Refining a nanobody against a bacterial SH3 domain-containing protein

The surface this nanobody covers is made of short stretches of strand and the loops beside them, on an SH3 domain-containing protein from Microbacteriaceae. It offers histidine and phenylalanine rings, a leucine and an acidic loop. All structures and outcomes here are computer predictions, and none comes from an experiment.

Target sequence: MRRATLTHTYQSPTGSPLQLRRGDTVHVGSADHPRPGFEFVLTADGHGWVPTRHLTNDRPAAVIRFAYDTTELDATIGDRITVIVDDPHVGQSWCRTPDGREGWLPRDILG

Starting nanobody: EVQLVESGGGVVQPGGSLRLSCVASRISSKLKLMAWYRQTPGNQRDWLATISRKGYTFYADSVKGRFTVSRDNAKNTVYLQMNSLRPEDTALYYCRDMIRGYWGQGTLVTVSS

In silico complex, binder last:
């Protein structure tokens, strides 16, 4: 684990995060604006963006290969953040705030 | 095991409309991520539309603007509204539980003069 200070304020997209487990079935769809390294999926409970490497190759239904939490943090420039896991494939890091909230932040704003 | 039951198929003229329904055989078995497919001669099932429990939807390009998937969770039912029907829409229509992998028996739609 390492500490970082945000170089920018970040507001996460609105919506409900998904908690996807190995073996979950999702429907892989297309979206108007692709995100490199991600697929847009529908689940029973909602929708979200999941790293392509976390999915089997089957379409339109795919299975989650590795658990994935879509939660993103809101954070303010200058916040002290603990970086727990880096994911350079998709440019994000799983972080913890001082008040104990956890989620993804863009790697390029972590100082 | 949950059985899915499609209904609402029939014979309709080109330009007409039909509404298909899909319900689970047991009321305790709530429908989750549900899809509509159709099968034409040649034994191939084509995906048409998918709807999540909360109502978010995807459509195949071939039916966008003509078909609408919807649901009524109080009735544990998923619908496919089909408008502007064409002879090439003639097919056996299935609903599918995408999570559990179940298929219904199908309901036949015939579009002809």
């Amino acid at each position: 684990m390492r500490r970082a200070t945000l170089t920018h304020t970040y507001q996460s997209p609105t919506g409900s995060p998904l908690q996807l487990r190995r073996g979950d079935t999702v429907h892989v769809g297309s979206a108007d604006h692709p995100r490199p390294g991600f697929e847009f999926v529908l689940t029973a409970d909602g929708h979200g963006w999941v790293p392509t490497r976390h999915l089997t190759n089957d379409r339109p239904a795919a299975v989650i290969r590795f658990a994935y939490d879509t939660t993103e943090l809101d954070a303010t420039i200058g916040d002290r953040i603990t970086v727990i896991v880096d994911d350079p494939h998709v440019g994000q890091s799983w972080c913890r705030t001082p008040d104990g909230r956890e989620g993804w932040l863009p790697r390029d704003i972590l100082g | 095991e949950v059985q899915l039951v499609e209904s609402g198929g029939g014979v309709v003229q080109p330009g007409g409309s039909l509404r298909l329904s899909c319900v689970a055989s047991r009321i305790s078995s709530k429908l989750k991520l549900m899809a509509w497919y159709r099968q034409t001669p040649g034994n191939q099932r084509d995906w048409l539309a998918t709807i999540s429990r909360k109502g978010y939807t995807f459509y195949a390009d071939s039916v966008k603007g003509r078909f609408t998937v919807s649901r009524d969770n109080a009735k544990n039912t998923v619908y496919l509204q089909m408008n502007s029907l064409r002879p090439e829409d003639t097919a056996l229509y299935y609903c599918r539980d995408m999570i559990r992998g179940y298929w219904g028996q199908g309901t036949l739609v015939t579009v002809s003069s």

Residues are numbered sequentially along each chain, not by an antibody scheme. At the start, the binder's CDR2 supplies much of the interface: Thr50 hydrogen bonds to target His27, Arg53 holds target Ala44 and Asp45, and Tyr56 and Phe58 lie against target Phe40 and Leu42. Leu33 of CDR1, framework Trp47, and Met98 and Ile99 of CDR3 add packing. Each step changes the working design, the best so far, and is compared with it.

The first step, Y56N, is computed to be unfavorable. The binder's Tyr56 rests against target Phe40, Leu42 and His47, and with asparagine there the complex has no reliable predicted arrangement. Losing the ring's broad surface may matter in this setting, so tyrosine stays.

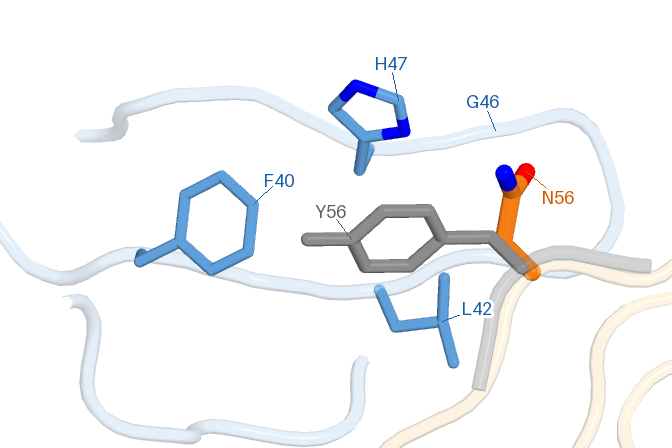
Y56N beside target Phe40, Leu42 and His47, with the old side chain gray, the new one orange and target residues blue. These views use one predicted model apiece and draw its polar contacts as dashes; the text follows the consensus of the predictions, so the two can differ.

With K54R, F58Y and M98L together, predicted binding is weaker. In the working design, Lys54 touches target Asp45, Phe58 covers target His27, Gly29, Phe40 and Leu42, and Met98 meets target His27 and Ala61. Each swap is chemically mild, yet the variant cannot be placed with confidence. The cause cannot be assigned to any one change, and all are dropped.

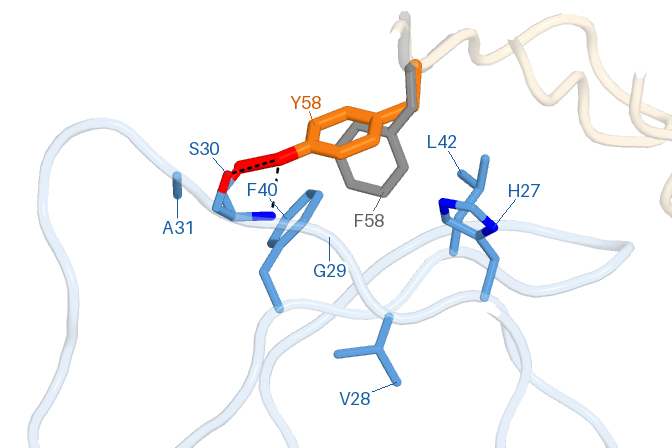
F58Y with target His27, Gly29, Phe40 and Leu42.

L33F is predicted to destabilize the complex greatly. The binder's Leu33 fits against target Leu42, Thr43 and Ala44, while the phenylalanine variant finds no dependable fit. A rigid ring is probably too bulky here, and leucine remains.

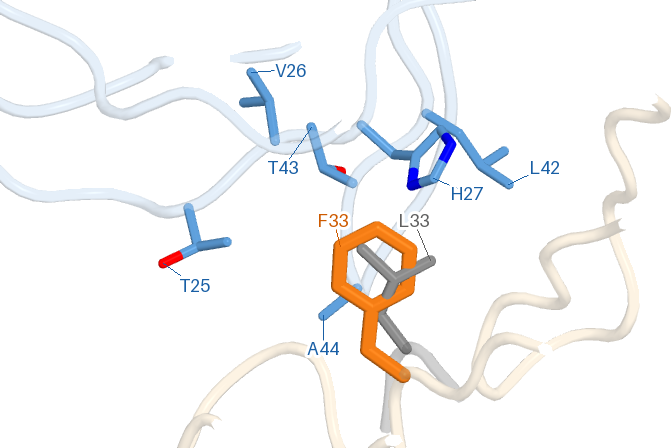
L33F near target Leu42, Thr43 and Ala44.

F58L is computed to be favorable. The binder's Leu58 keeps the contacts with target His27 and Leu42 but gives up those with Gly29 and Phe40. Lost contacts do not explain a gain, though a smaller, more flexible side chain may let the surfaces settle together more easily. Leu58 enters the working design.

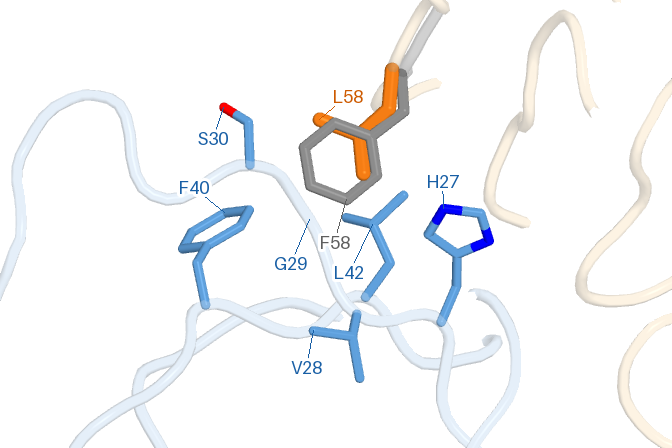
F58L among target His27, Gly29, Phe40 and Leu42.

Combining T50S, Y56F and I99F makes predicted binding much weaker. These changes remove a methyl group from the binder residue that bonds to target His27, take the hydroxyl off the ring beside target His47, and enlarge the side chain against target Thr25. No trustworthy placement emerges, and this step alone cannot separate their effects. None is kept.

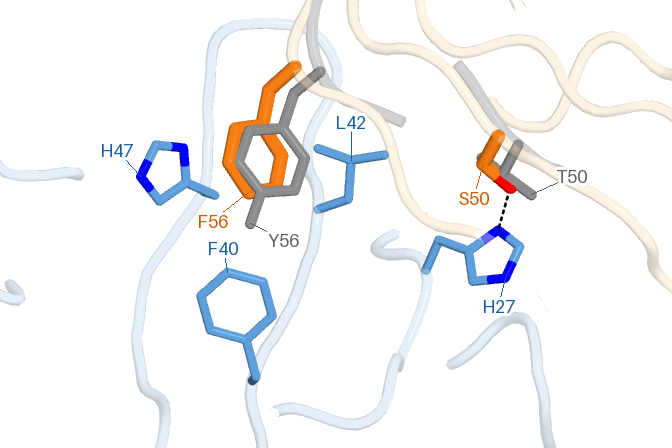
Y56F and T50S with target His27, Phe40, Leu42 and His47.

R53K is predicted to destabilize the complex. The binder's Arg53 forms a salt bridge with target Asp45 and a hydrogen bond between its own backbone and that of target Ala44. Lysine keeps the positive charge but loses both, only grazing Ala44. Arginine's longer reach and flat guanidinium group likely suit the carboxylate better, so it stays.

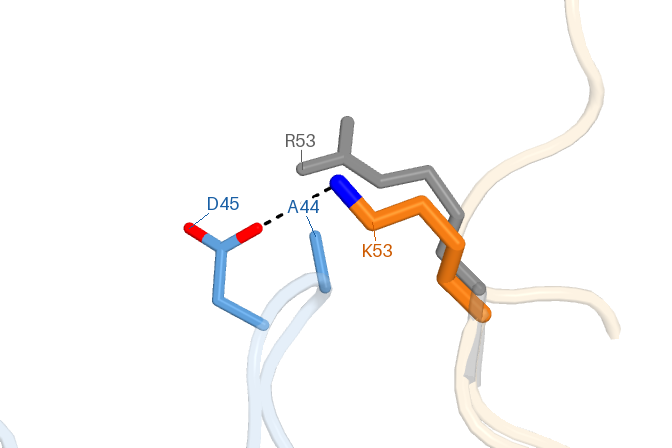
R53K beside target Ala44 and Asp45.

The combination of S52Y, R53Y and K54G is computed to be highly unfavorable. Beforehand, the binder's Ser52 brushes target Thr43 and Ala44, Arg53 pairs with target Asp45, and Lys54 hydrogen bonds to that aspartate's backbone. The variant has no convincing bound position. Removing two positive charges and adding two rings beside an acidic loop could both contribute, and the set is discarded.

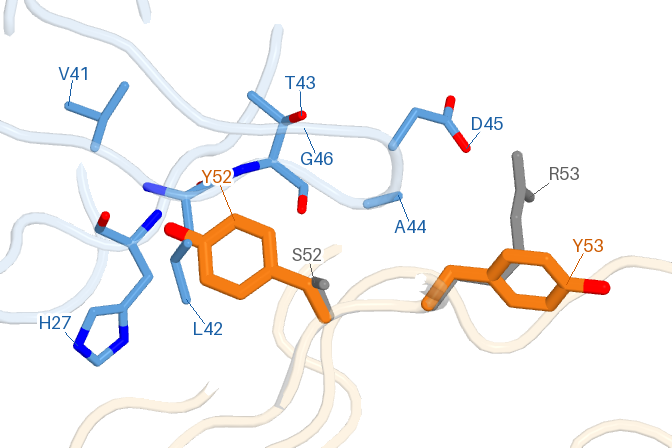
S52Y and R53Y, overlaid on the earlier design's pose, near target Thr43, Ala44 and Asp45.

Predicted binding is also far weaker with L33W, T50H and R53S. The original binder residues pack against target Leu42 and Thr43, bond to His27 and pair with Asp45, respectively. The new contacts cannot be read because the placement is uncertain. Crowding and the missing arginine are both plausible causes, and the working design is unchanged.

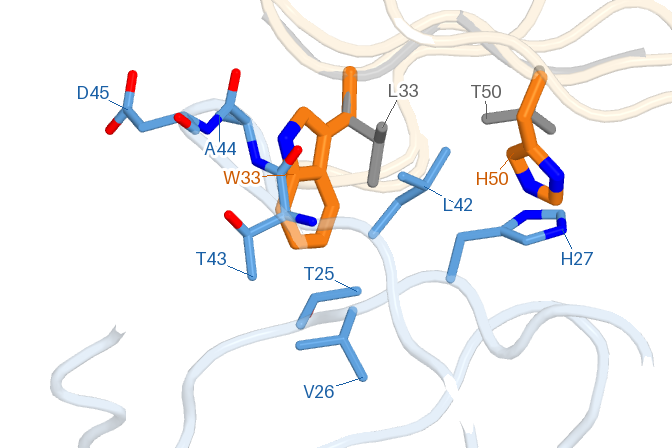
L33W and T50H, overlaid on the earlier design's pose, with target His27, Leu42 and Thr43.

On its own, I99F is predicted to destabilize the complex severely. The binder's Ile99 leans on target Thr25, and with phenylalanine no clear binding arrangement remains. The ring may not fit at this edge of the site. This change could therefore account for the earlier result with T50S and Y56F, whose own effects remain unknown. Isoleucine is retained.

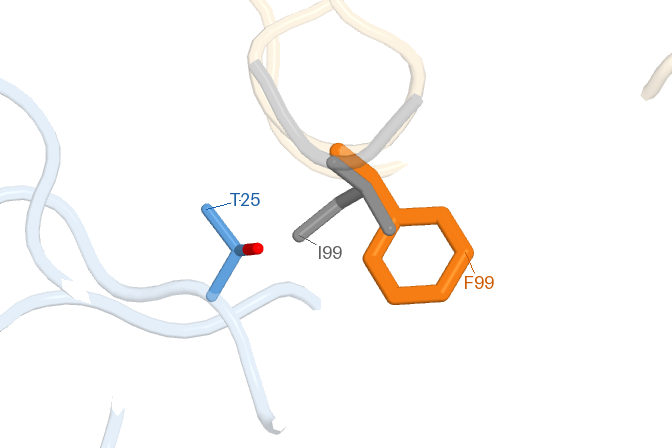
I99F next to target Thr25.

S52N makes predicted binding stronger. Where the binder's serine hardly reaches the target, Asn52 hydrogen bonds to the backbone of target Thr43 and Gly46 and packs against Ala44. Its amide extends farther than a hydroxyl and seems well matched to the loop's exposed main chain. Nearby, binder Leu33 trades target Leu42 for Val26. Asn52 joins Leu58 in the working design.

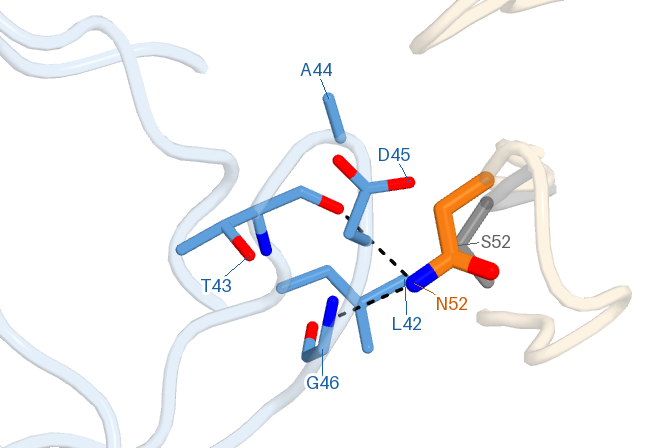
S52N at the target segment from Leu42 to Gly46.

Tried on this new background, Y56N is computed to be about neutral. The binder's Tyr56 now contacts only target His47, whereas asparagine touches both Leu42 and His47. The same change was unfavorable before Leu58 and Asn52 arrived, which suggests that the interface now depends less on the ring. With no clear gain, tyrosine stays.

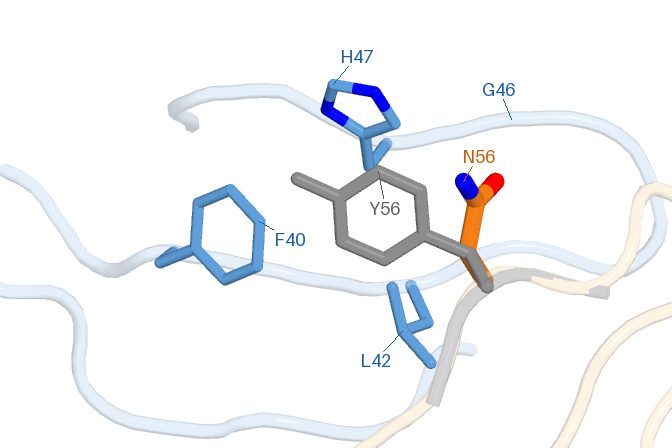
Y56N near target Leu42, Gly46 and His47.

T50Y is computed to be strongly unfavorable. The binder's Thr50 packs against target His27 and hydrogen bonds to it, while tyrosine instead reaches Leu42 and the backbone of Ser30. The whole nanobody shifts: its Trp47 leaves target His27 and Pro60 for Ser30, its Leu33 moves from target Val26 to Leu42, and its Asp61 gains a backbone hydrogen bond with target Asp32. These new contacts apparently cannot replace the hold on His27, and threonine remains.

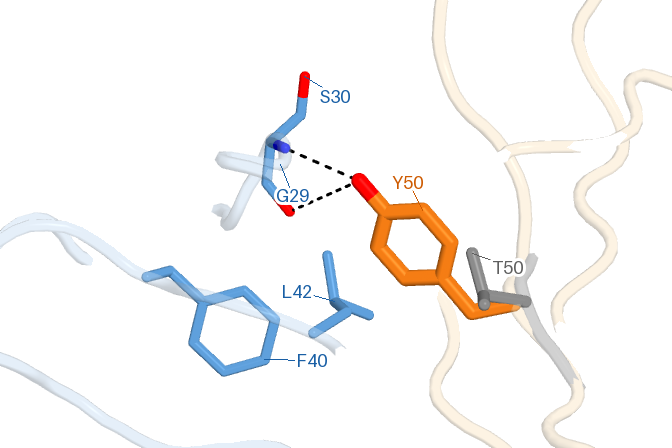
T50Y with target Ser30, Phe40 and Leu42, the old binder overlaid on the new pose.

Y56E leaves predicted binding essentially unchanged. Tyrosine touches target His47, and glutamate hydrogen bonds to it while also contacting Leu42 and Gly46. Binder Leu33 and Asn52 pick up target Leu42, and Lys54 bonds to the backbone of target Asp45, but Asn52 loses its bond to Gly46. The gains and the loss may offset each other. Tyr56 is kept.

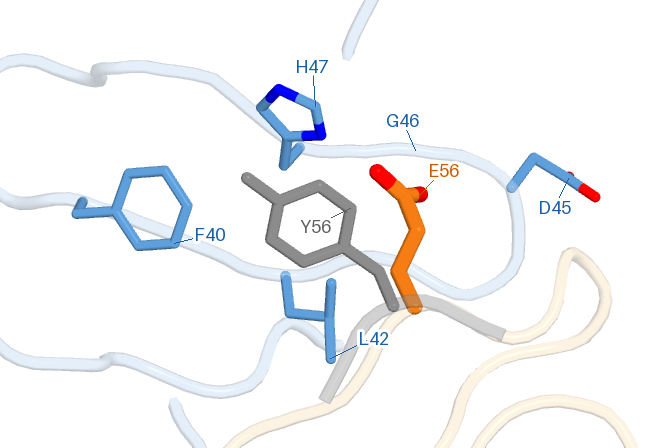
Y56E beside target Leu42, Gly46 and His47.

Together, L33E, Y56V and L58F are predicted to destabilize the complex greatly. They put a charge where Leu33 meets target Val26, shorten the side chain at target His47, and restore the ring over target His27, Gly29, Phe40 and Leu42. The variant has no well-defined placement. Burying a carboxylate could be costly, but no change is isolated here, and all are set aside.

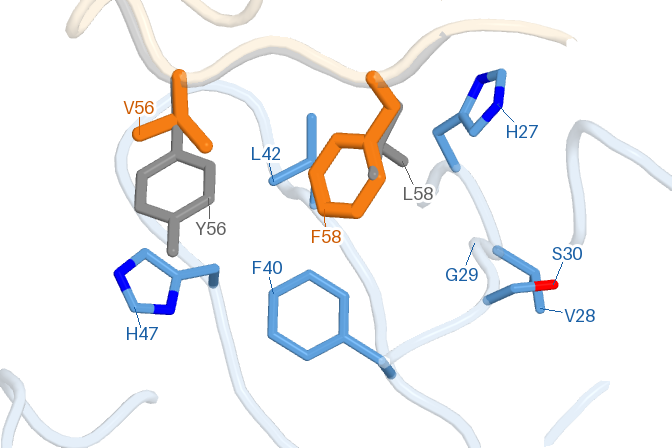
L58F and Y56V, overlaid on the earlier design's pose, with target His27, Phe40, Leu42 and His47.

With N52Y, predicted binding is much weaker. The binder's Asn52 bonds to the backbone of target Thr43 and Gly46, and tyrosine leaves the complex without a credible arrangement. Since the smaller serine is tolerated, bulk probably matters as well as the lost amide. Asparagine stays.

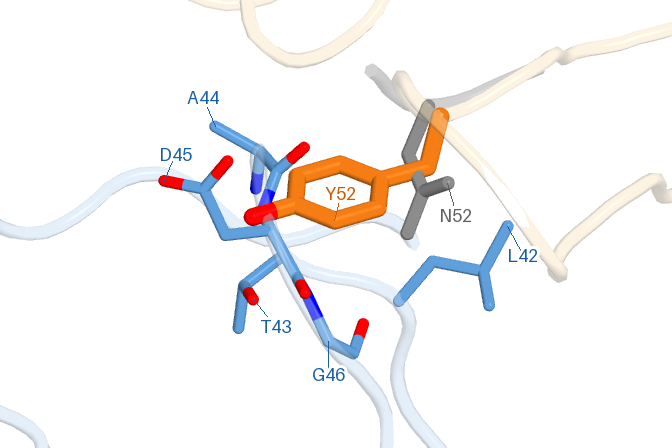
N52Y, overlaid on the earlier design's pose, near target Thr43, Ala44 and Gly46.

S29Y, L58Q and R100K together are predicted to stabilize the complex. Binder positions 29 and 100 have no lasting contact with the target before or after. Gln58 preserves the packing that Leu58 now makes with target His27, Gly29, Phe40 and Leu42, and adds a hydrogen bond to the backbone of Ser30. Binder Leu33 also gains target His27, and Met98 gains target Pro60. Glutamine offers the most visible explanation, but it is not tested alone, so the credit belongs to the set. All three changes are carried forward.

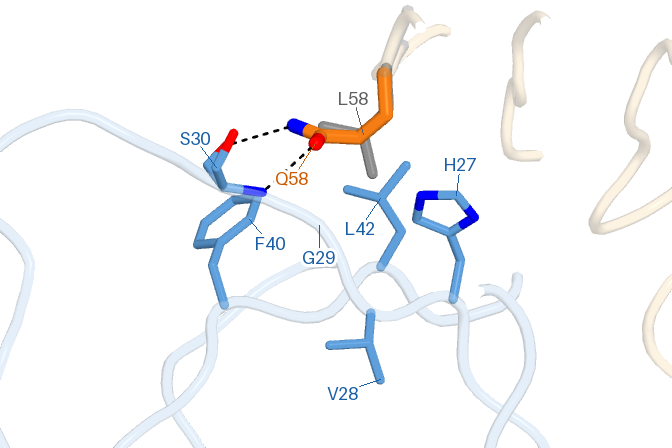
L58Q with target His27, Gly29, Ser30, Phe40 and Leu42.

This working design is the best overall. It differs from the start by S29Y, S52N, F58Q and R100K, its modelled interface is confident, and its predicted binding is far stronger.

Final nanobody: EVQLVESGGGVVQPGGSLRLSCVASRISYKLKLMAWYRQTPGNQRDWLATINRKGYTQYADSVKGRFTVSRDNAKNTVYLQMNSLRPEDTALYYCRDMIKGYWGQGTLVTVSS

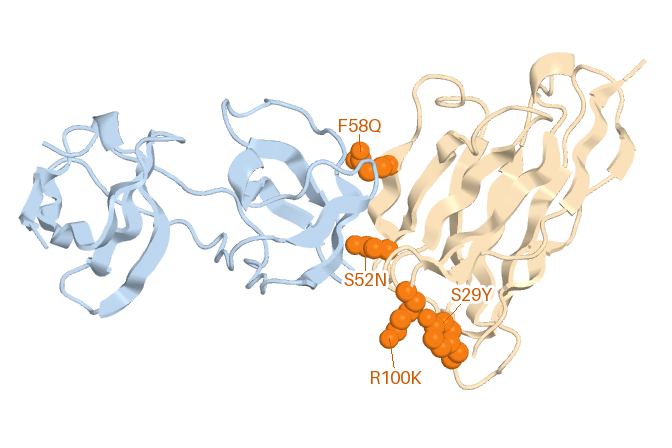
The whole final complex, with the target pale blue, the binder pale orange and the side chains that differ from the start as orange spheres.

The predictions favor a binder that surrounds target His27 and grips the loop from Thr43 to Gly46. Around His27, they favor a small hydrogen-bonding threonine at binder position 50, supported by nonpolar Leu33, Trp47 and Met98. At the loop, they favor asparagine at 52 to bond with the backbone and arginine at 53 to pair with target Asp45. Position 58, over target Phe40 and Leu42, does better with leucine than phenylalanine, and the best design has a glutamine there that both packs and reaches the Ser30 backbone. Position 56 accepts tyrosine, asparagine or glutamate once Leu58 and Asn52 are present. The changes to avoid are aromatic rings at binder positions 33, 50, 52 and 99, and lysine in place of Arg53.